# Designing a minibinder for a Treponema nucleotidyltransferase domain protein

Target, a Treponema nucleotidyltransferase domain protein: MPPLAFSWYHKAMITEEIKRITEKIKEALDPERIYLFGSYARNEETEKSDYDFYVVVDEEKGNPLLLCDKAYSAIFDIQEKPCDVIVNHKSKFDIRKYRPTLEKTVANEGVLLYEKRS

Starting binder: SVLERAFDRIARLVRDRGEKGEEIFSLIQELVNLVLDPDASDEEIERFKEKVRERFQELYGGNPDAEDAFLKIEFYLDQLRDAVKQ

Predicted structure:
Amino acid sequence: MPPLAFSWYHKAMITEEIKRITEKIKEALDPERIYLFGSYARNEETEKSDYDFYVVVDEEKGNPLLLCDKAYSAIFDIQEKPCDVIVNHKSKFDIRKYRPTLEKTVANEGVLLYEKRS
Amino acid sequence: SVLERAFDRIARLVRDRGEKGEEIFSLIQELVNLVLDPDASDEEIERFKEKVRERFQELYGGNPDAEDAFLKIEFYLDQLRDAVKQ
Repeated sequence: MPPLAFSWYHKAMITEEIKRITEKIKEALDPERIYLFGSYARNEETEKSDYDFYVVVDEEKGNPLLLCDKAYSAIFDIQEKPCDVIVNHKSKFDIRKYRPTLEKTVANEGVLLYEKRS
Repeated sequence: SVLERAFDRIARLVRDRGEKGEEIFSLIQELVNLVLDPDASDEEIERFKEKVRERFQELYGGNPDAEDAFLKIEFYLDQLRDAVKQ
């Protein structure tokens, strides 16, 4: 389990809409992890800010761009705010998070919304 | 196709950046064309990507939402290049 201070702050920031979207992505993609990132993860959001989700999937799930479309289809009828959904394989995330990439930002600033139990 | 979807994602991200976006959109379109060129070297692509990053920083630097948007653009460009090489 994460440290108490970490869990407390992140739980307090997670809105009901974020929870609903997380559950839909979980159902649609069967991912390894889902992160919130961007302005909402930094507590810098405005009323016009998009939600930013990064979804880590096992390589067996297939092409990340097709999975991205599947995620957008799954959340279309429930989303109230605009969302960006980024999908990549776990192998790529694990390499790219050590380089100046989107994944490094997600690893450093992201809020873990879901992690599959092994 | 996967390439068409990646291009659409890039185009949407650039358009969400307002009126200053036309210059950056043109640079990103040129970069997409380079990424899609099977004869382009990885070195040429990286040099042009750095040029676009520098210009993006001049126009939008210091804005965290814009920084996130550019990282998303780079993400999709990397996915596009991987698809071209296969």

Nothing here is measured: all structures and effects on binding are model predictions.

## Trial 1: A6→K, L71→M

This pair is inferior by the score to the starting design, our initial baseline. On binder helix 1, K6 adds a salt bridge to target D84. On helix 4, M71 keeps target L102 but trades T101 for T105. Binder D65 loses its bridge to target R42, possibly offsetting the new one.

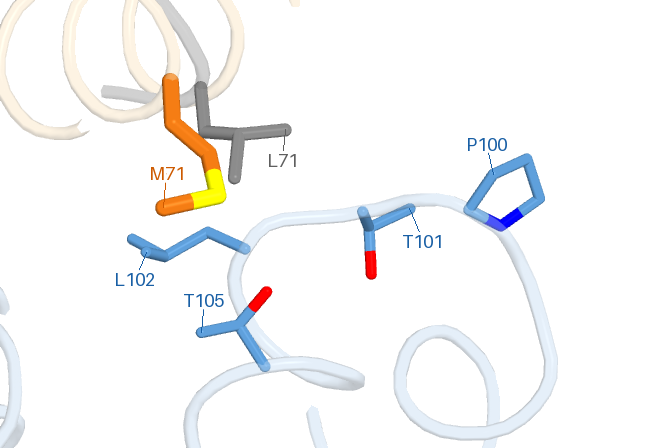
L71→M near target T101, L102 and T105, with the old side chain gray, the new one orange and target residues blue. Only one of the repeated predictions is pictured each time, with dashes for its possible hydrogen bonds; only those that persist from model to model count as bonds in the text.

## Trial 2: L71→V, K72→M, F75→Y

These helix 4 replacements give a poorer predicted binder. Y75 gains hydrogen bonds to target Y54, N88 and E103, but the smaller V71 loses target T101. Neutral M72 cannot keep lysine's salt bridges to target D52 and D84, a plausible cost beside two carboxylates.

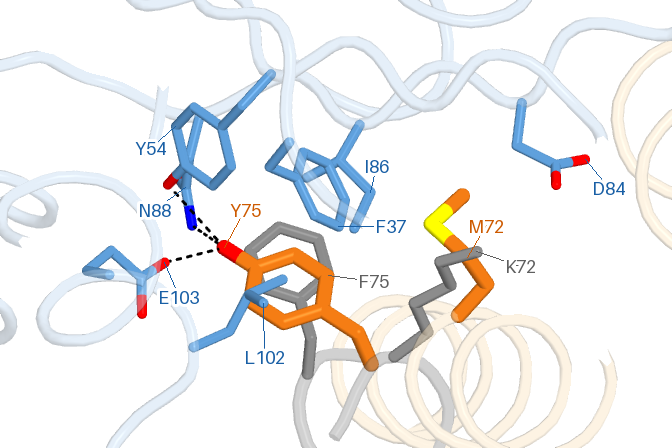
F75→Y and K72→M with target D84, N88 and E103.

## Trial 3: V2→I, D65→H

The score hardly moves, so the baseline stays. The larger I2 reaches target L66 as well as L65, while H65, on helix 4, gives up the bridge to target R42. The two may cancel, or neither may matter much.

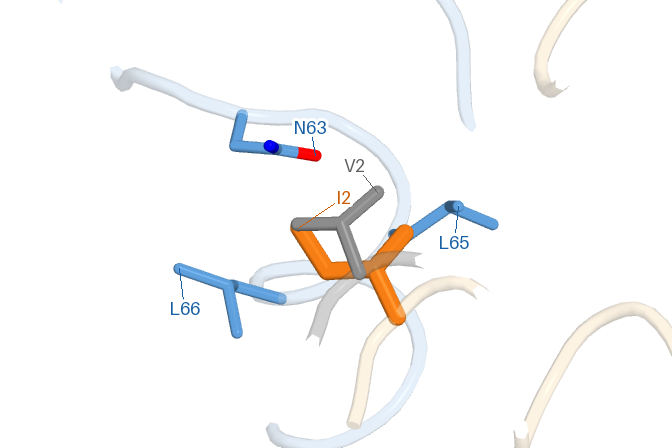
V2→I beside target L65 and L66.

## Trial 4: R9→V, D68→Y

Together these are predicted to destabilize the complex. On helix 1, V9 loses a glancing contact with target Y72. On helix 4, Y68 escapes the like charge of target D52 and hydrogen-bonds to target R42 and E109. However, both binder salt bridges to R42, from D65 and D68, disappear, which may matter more.

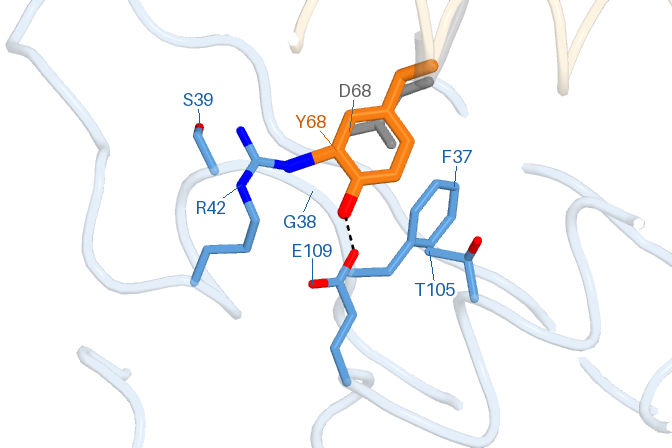
D68→Y with target R42, T105 and E109.

## Trial 5: R5→K, Y76→M

Predicted binding is essentially unchanged, and neither replacement is kept. K5, on helix 1, preserves the bridge to target D69. M76, on helix 4, loses tyrosine's packing against target L65 and I86, so that packing seems dispensable here.

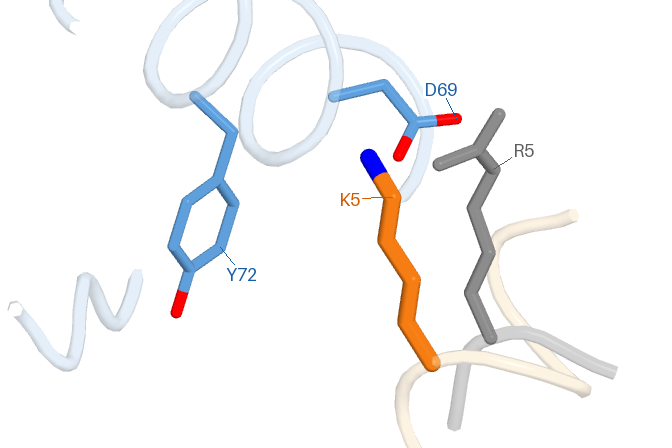
R5→K near target D69 and Y72, with the old binder overlaid on the new pose.

## Trial 6: R5→E, D68→E, L71→Y

This variant ties with the baseline by the score and is set aside. E5 loses the bridge to target D69. E68 keeps target R42 and adds F37, while the broad ring of Y71 extends to target P100. Extra packing may compensate for the lost charge pair.

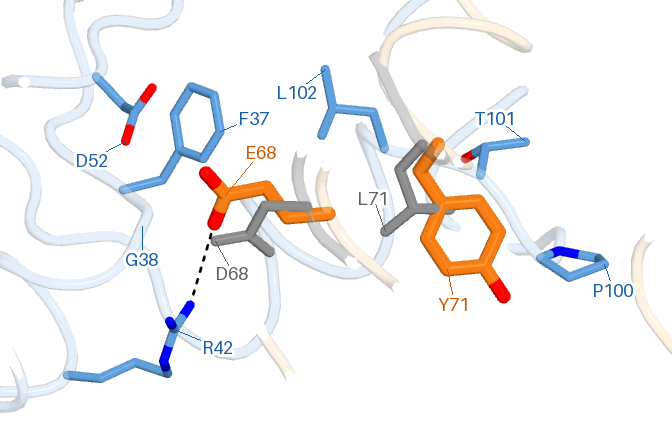
D68→E and L71→Y with target F37, R42 and P100.

## Trial 7: D65→G, F75→N

The result is a better predicted binder and becomes the baseline. F75 lay against target I86, N88, L102 and E103; N75 keeps L102 and hydrogen-bonds to N88 and E103. A small amide plausibly suits this partly polar patch. G65 gives up the bridge to target R42, while binder D78 gains one to target K92. Neither replacement can be credited separately.

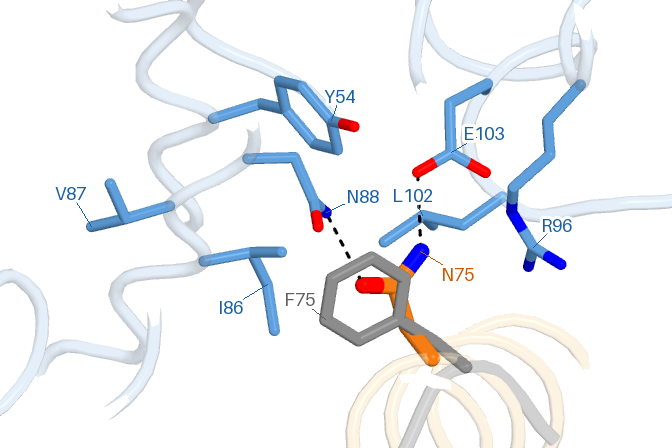
F75→N among target N88, L102 and E103.

## Trial 8: V2→L, R12→N, D78→E

By the score, this set is inferior. L2 touches the same target leucines as V2. N12, on helix 1, loses the bridges that arginine makes to target D50 and D84 in this baseline. On helix 4, the longer E78 only grazes target K92 and R96, both bridged by D78, so charge alone appears insufficient there.

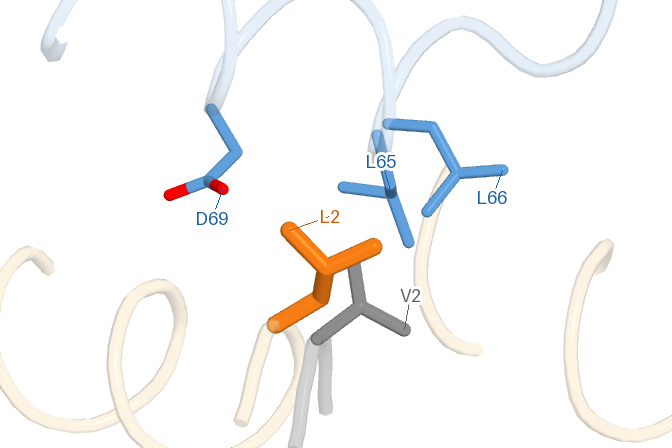
V2→L near target L65, L66 and D69.

## Trial 9: K72→A, D82→Q

This pair is a far poorer predicted binder. The model cannot place it confidently, so only the old contacts are informative. K72 lay along target F37, I86 and L102 while bridging D52 and D84; D82, also on helix 4, bridged target K92. Alanine's lack of reach and charge is the likelier culprit, though Q82 may contribute.

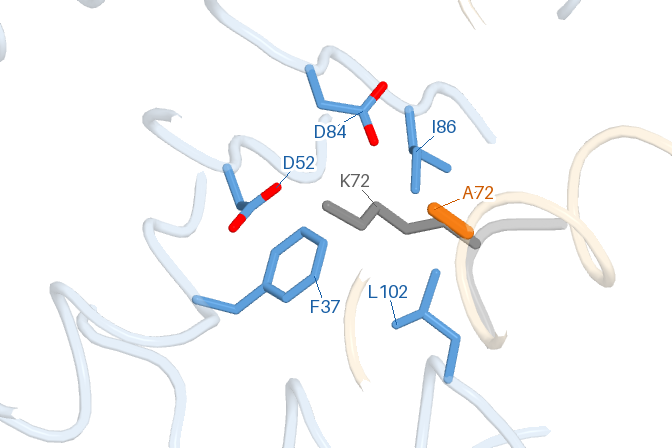
K72→A with target F37, D52, D84 and I86.

## Trial 10: Q79→K, A83→V

These helix 4 replacements are predicted to stabilize the complex, and both enter the baseline. Q79 hydrogen-bonded to target N88 and the V87 backbone; K79 instead rests on target P64 as well as L65. V83 brushes target L65, and binder Y76 packs there too. Better cover of this nonpolar patch may explain the gain.

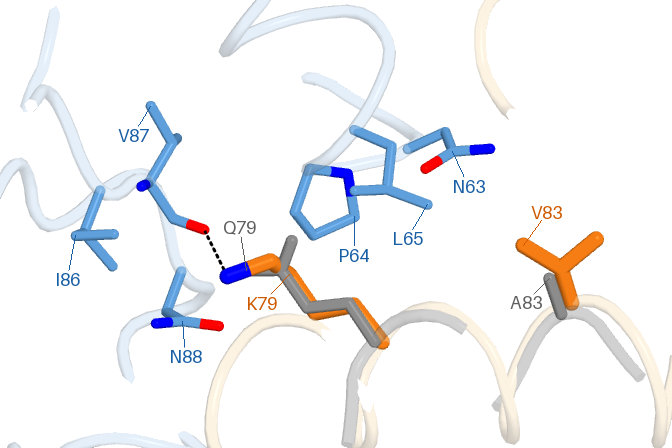
Q79→K and A83→V near target P64, L65 and N88.

## Trial 11: V2→L, K79→Q

The variant is inferior by the score. Q79 recovers its hydrogen bonds but leaves target P64. L2 loses target L66, and binder Y76 loses target L65, again suggesting that packing here matters.

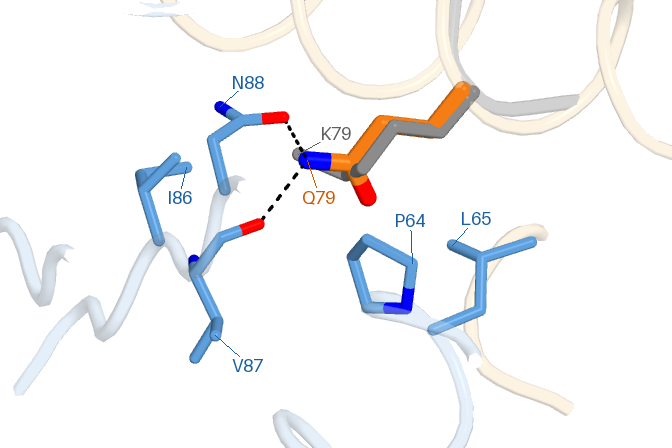
K79→Q with target P64, V87 and N88.

## Trial 12: R5→E, R12→Y, D68→E

A less stable complex is predicted. E5 turns a bridge to target D69 into a like-charge encounter, and Y12 exchanges bridges to target D50 and D84 for a hydrogen bond to D50. E68 still pairs with target R42. The other two replacements appeared in the neutral trial 6, which casts suspicion on Y12, although the baseline differs.

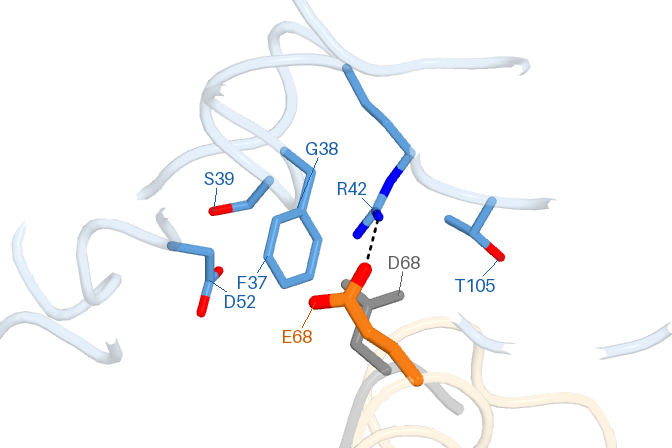
D68→E beside target F37, R42 and D52.

## Trial 13: R12→V, L80→D

Here the binder is predicted to be poorer. V12 cannot bridge target D50 or D84. D80, on helix 4, puts a charge at the edge of target L65, and binder V2 loses target L65 and L66. Either replacement could be responsible.

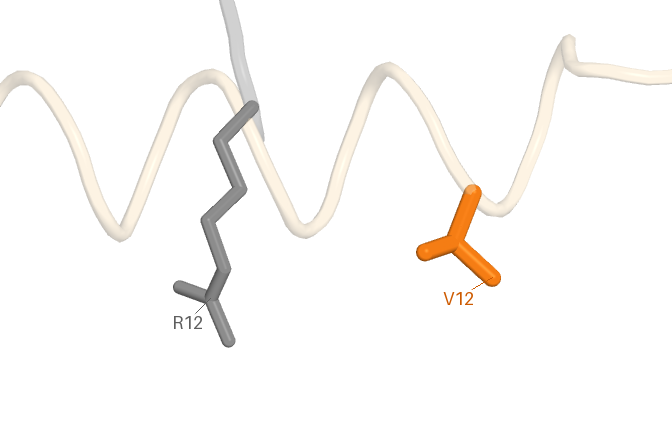
R12→V with the old binder overlaid on the new pose and no target residue near enough to draw.

## Trial 14: R12→D, K79→Q

This combination is predicted to destabilize the complex. D12 loses arginine's bridges, as expected for an acid facing target D50 and D84. Binder R9 also loses target C68, D69 and Y72, while Q79 again trades target P64 for hydrogen bonds.

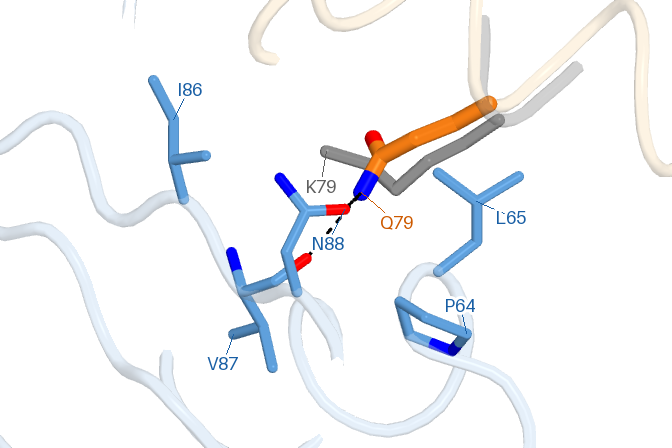
K79→Q near target P64, L65 and N88.

## Trial 15: D16→R, K79→Q

The score is about level, leaving the baseline in place. On helix 1, D16 had no lasting contact, whereas R16 bridges target D50 and hydrogen-bonds to the target's K48 backbone. This may offset Q79 leaving target P64 and binder N75 losing target L102 and E103.

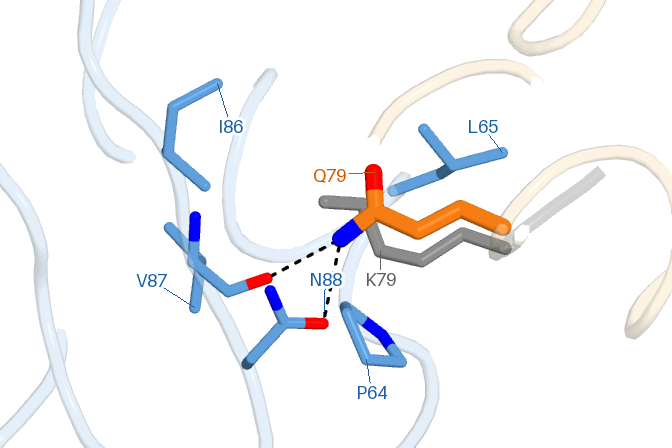
K79→Q among target P64, I86, V87 and N88.

## Trial 16: V2→L, R5→I

Predicted stability barely changes, and the pair is not adopted. I5 exchanges the bridge to target D69 for packing across L65, L66 and D69, and L2 adds target N63. Binder R9 and R12 lose their bridges to target D69 and D50, respectively, perhaps cancelling the benefit.

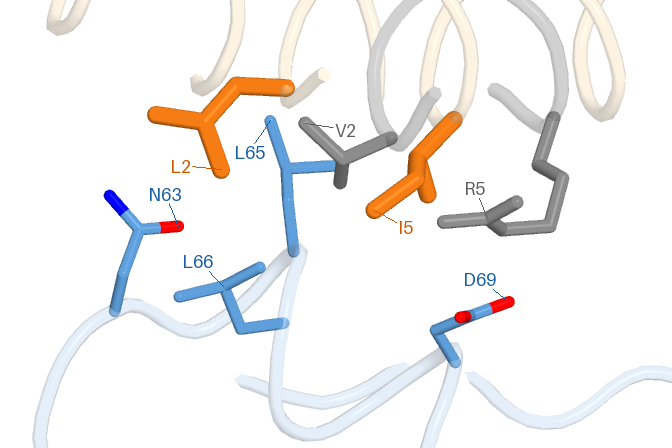
V2→L and R5→I against target N63, L65, L66 and D69.

## Trial 17: R5→I, D16→R, Q57→E

This set is superior by the score and becomes the baseline. I5 again covers target L65 and L66. Binder R12 again loses target D50, but now R16 bridges it, so the replacements may complement each other. Position 57, on helix 3, has no steady contact before or after, so contacts cannot explain any contribution from it.

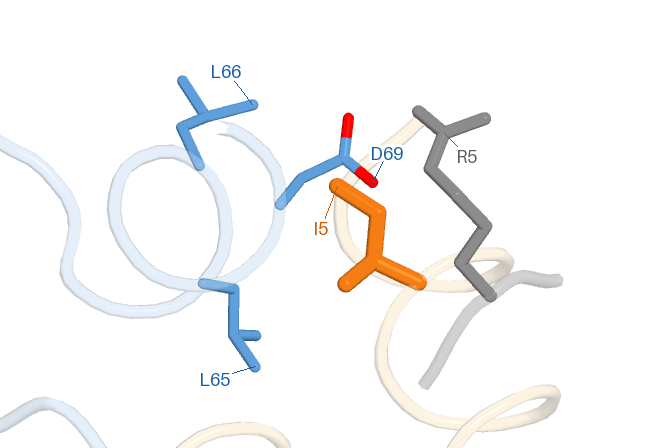
R5→I with target L65, L66 and D69.

## What the target wants

The best design carries R5→I, D16→R, Q57→E, D65→G, F75→N, Q79→K and A83→V. It is a far better predicted binder than the start, with a confidently modelled interface.

Final binder: SVLEIAFDRIARLVRRRGEKGEEIFSLIQELVNLVLDPDASDEEIERFKEKVRERFEELYGGNPGAEDAFLKIENYLDKLRDVVKQ

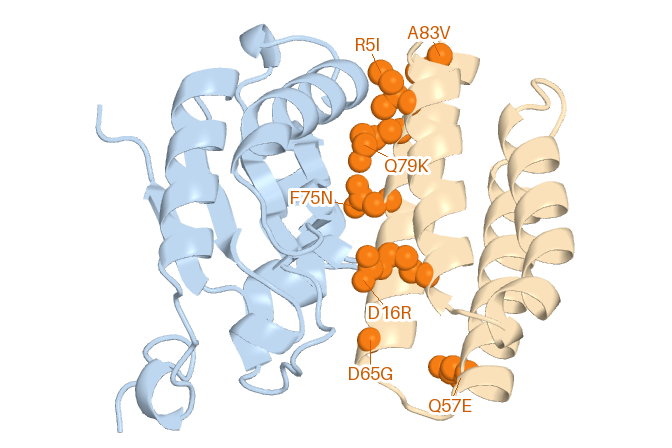
The final complex, with the target pale blue, the binder pale orange and side chains that differ from the start as orange spheres.

The predictions favor an interface carried by binder helices 1 and 4. Target P64, L65 and L66 suit nonpolar cover, supplied by binder V2, I5, A6, Y76 and the carbon chain of K79. Binder L71 adds packing on target T101 and L102, and the small polar N75 hydrogen-bonds to target N88 and E103.

Around this packing, the predictions favor matched charges: binder K72 for target D52 and D84, R16 for target D50, D68 for target R42, and E74, D78 and D82 for target K92 and R96.

They disfavor removing the long cation at binder position 72 or 12, lengthening D78, and putting an acid at position 80. These lessons remain inferences, because every trial combines replacements.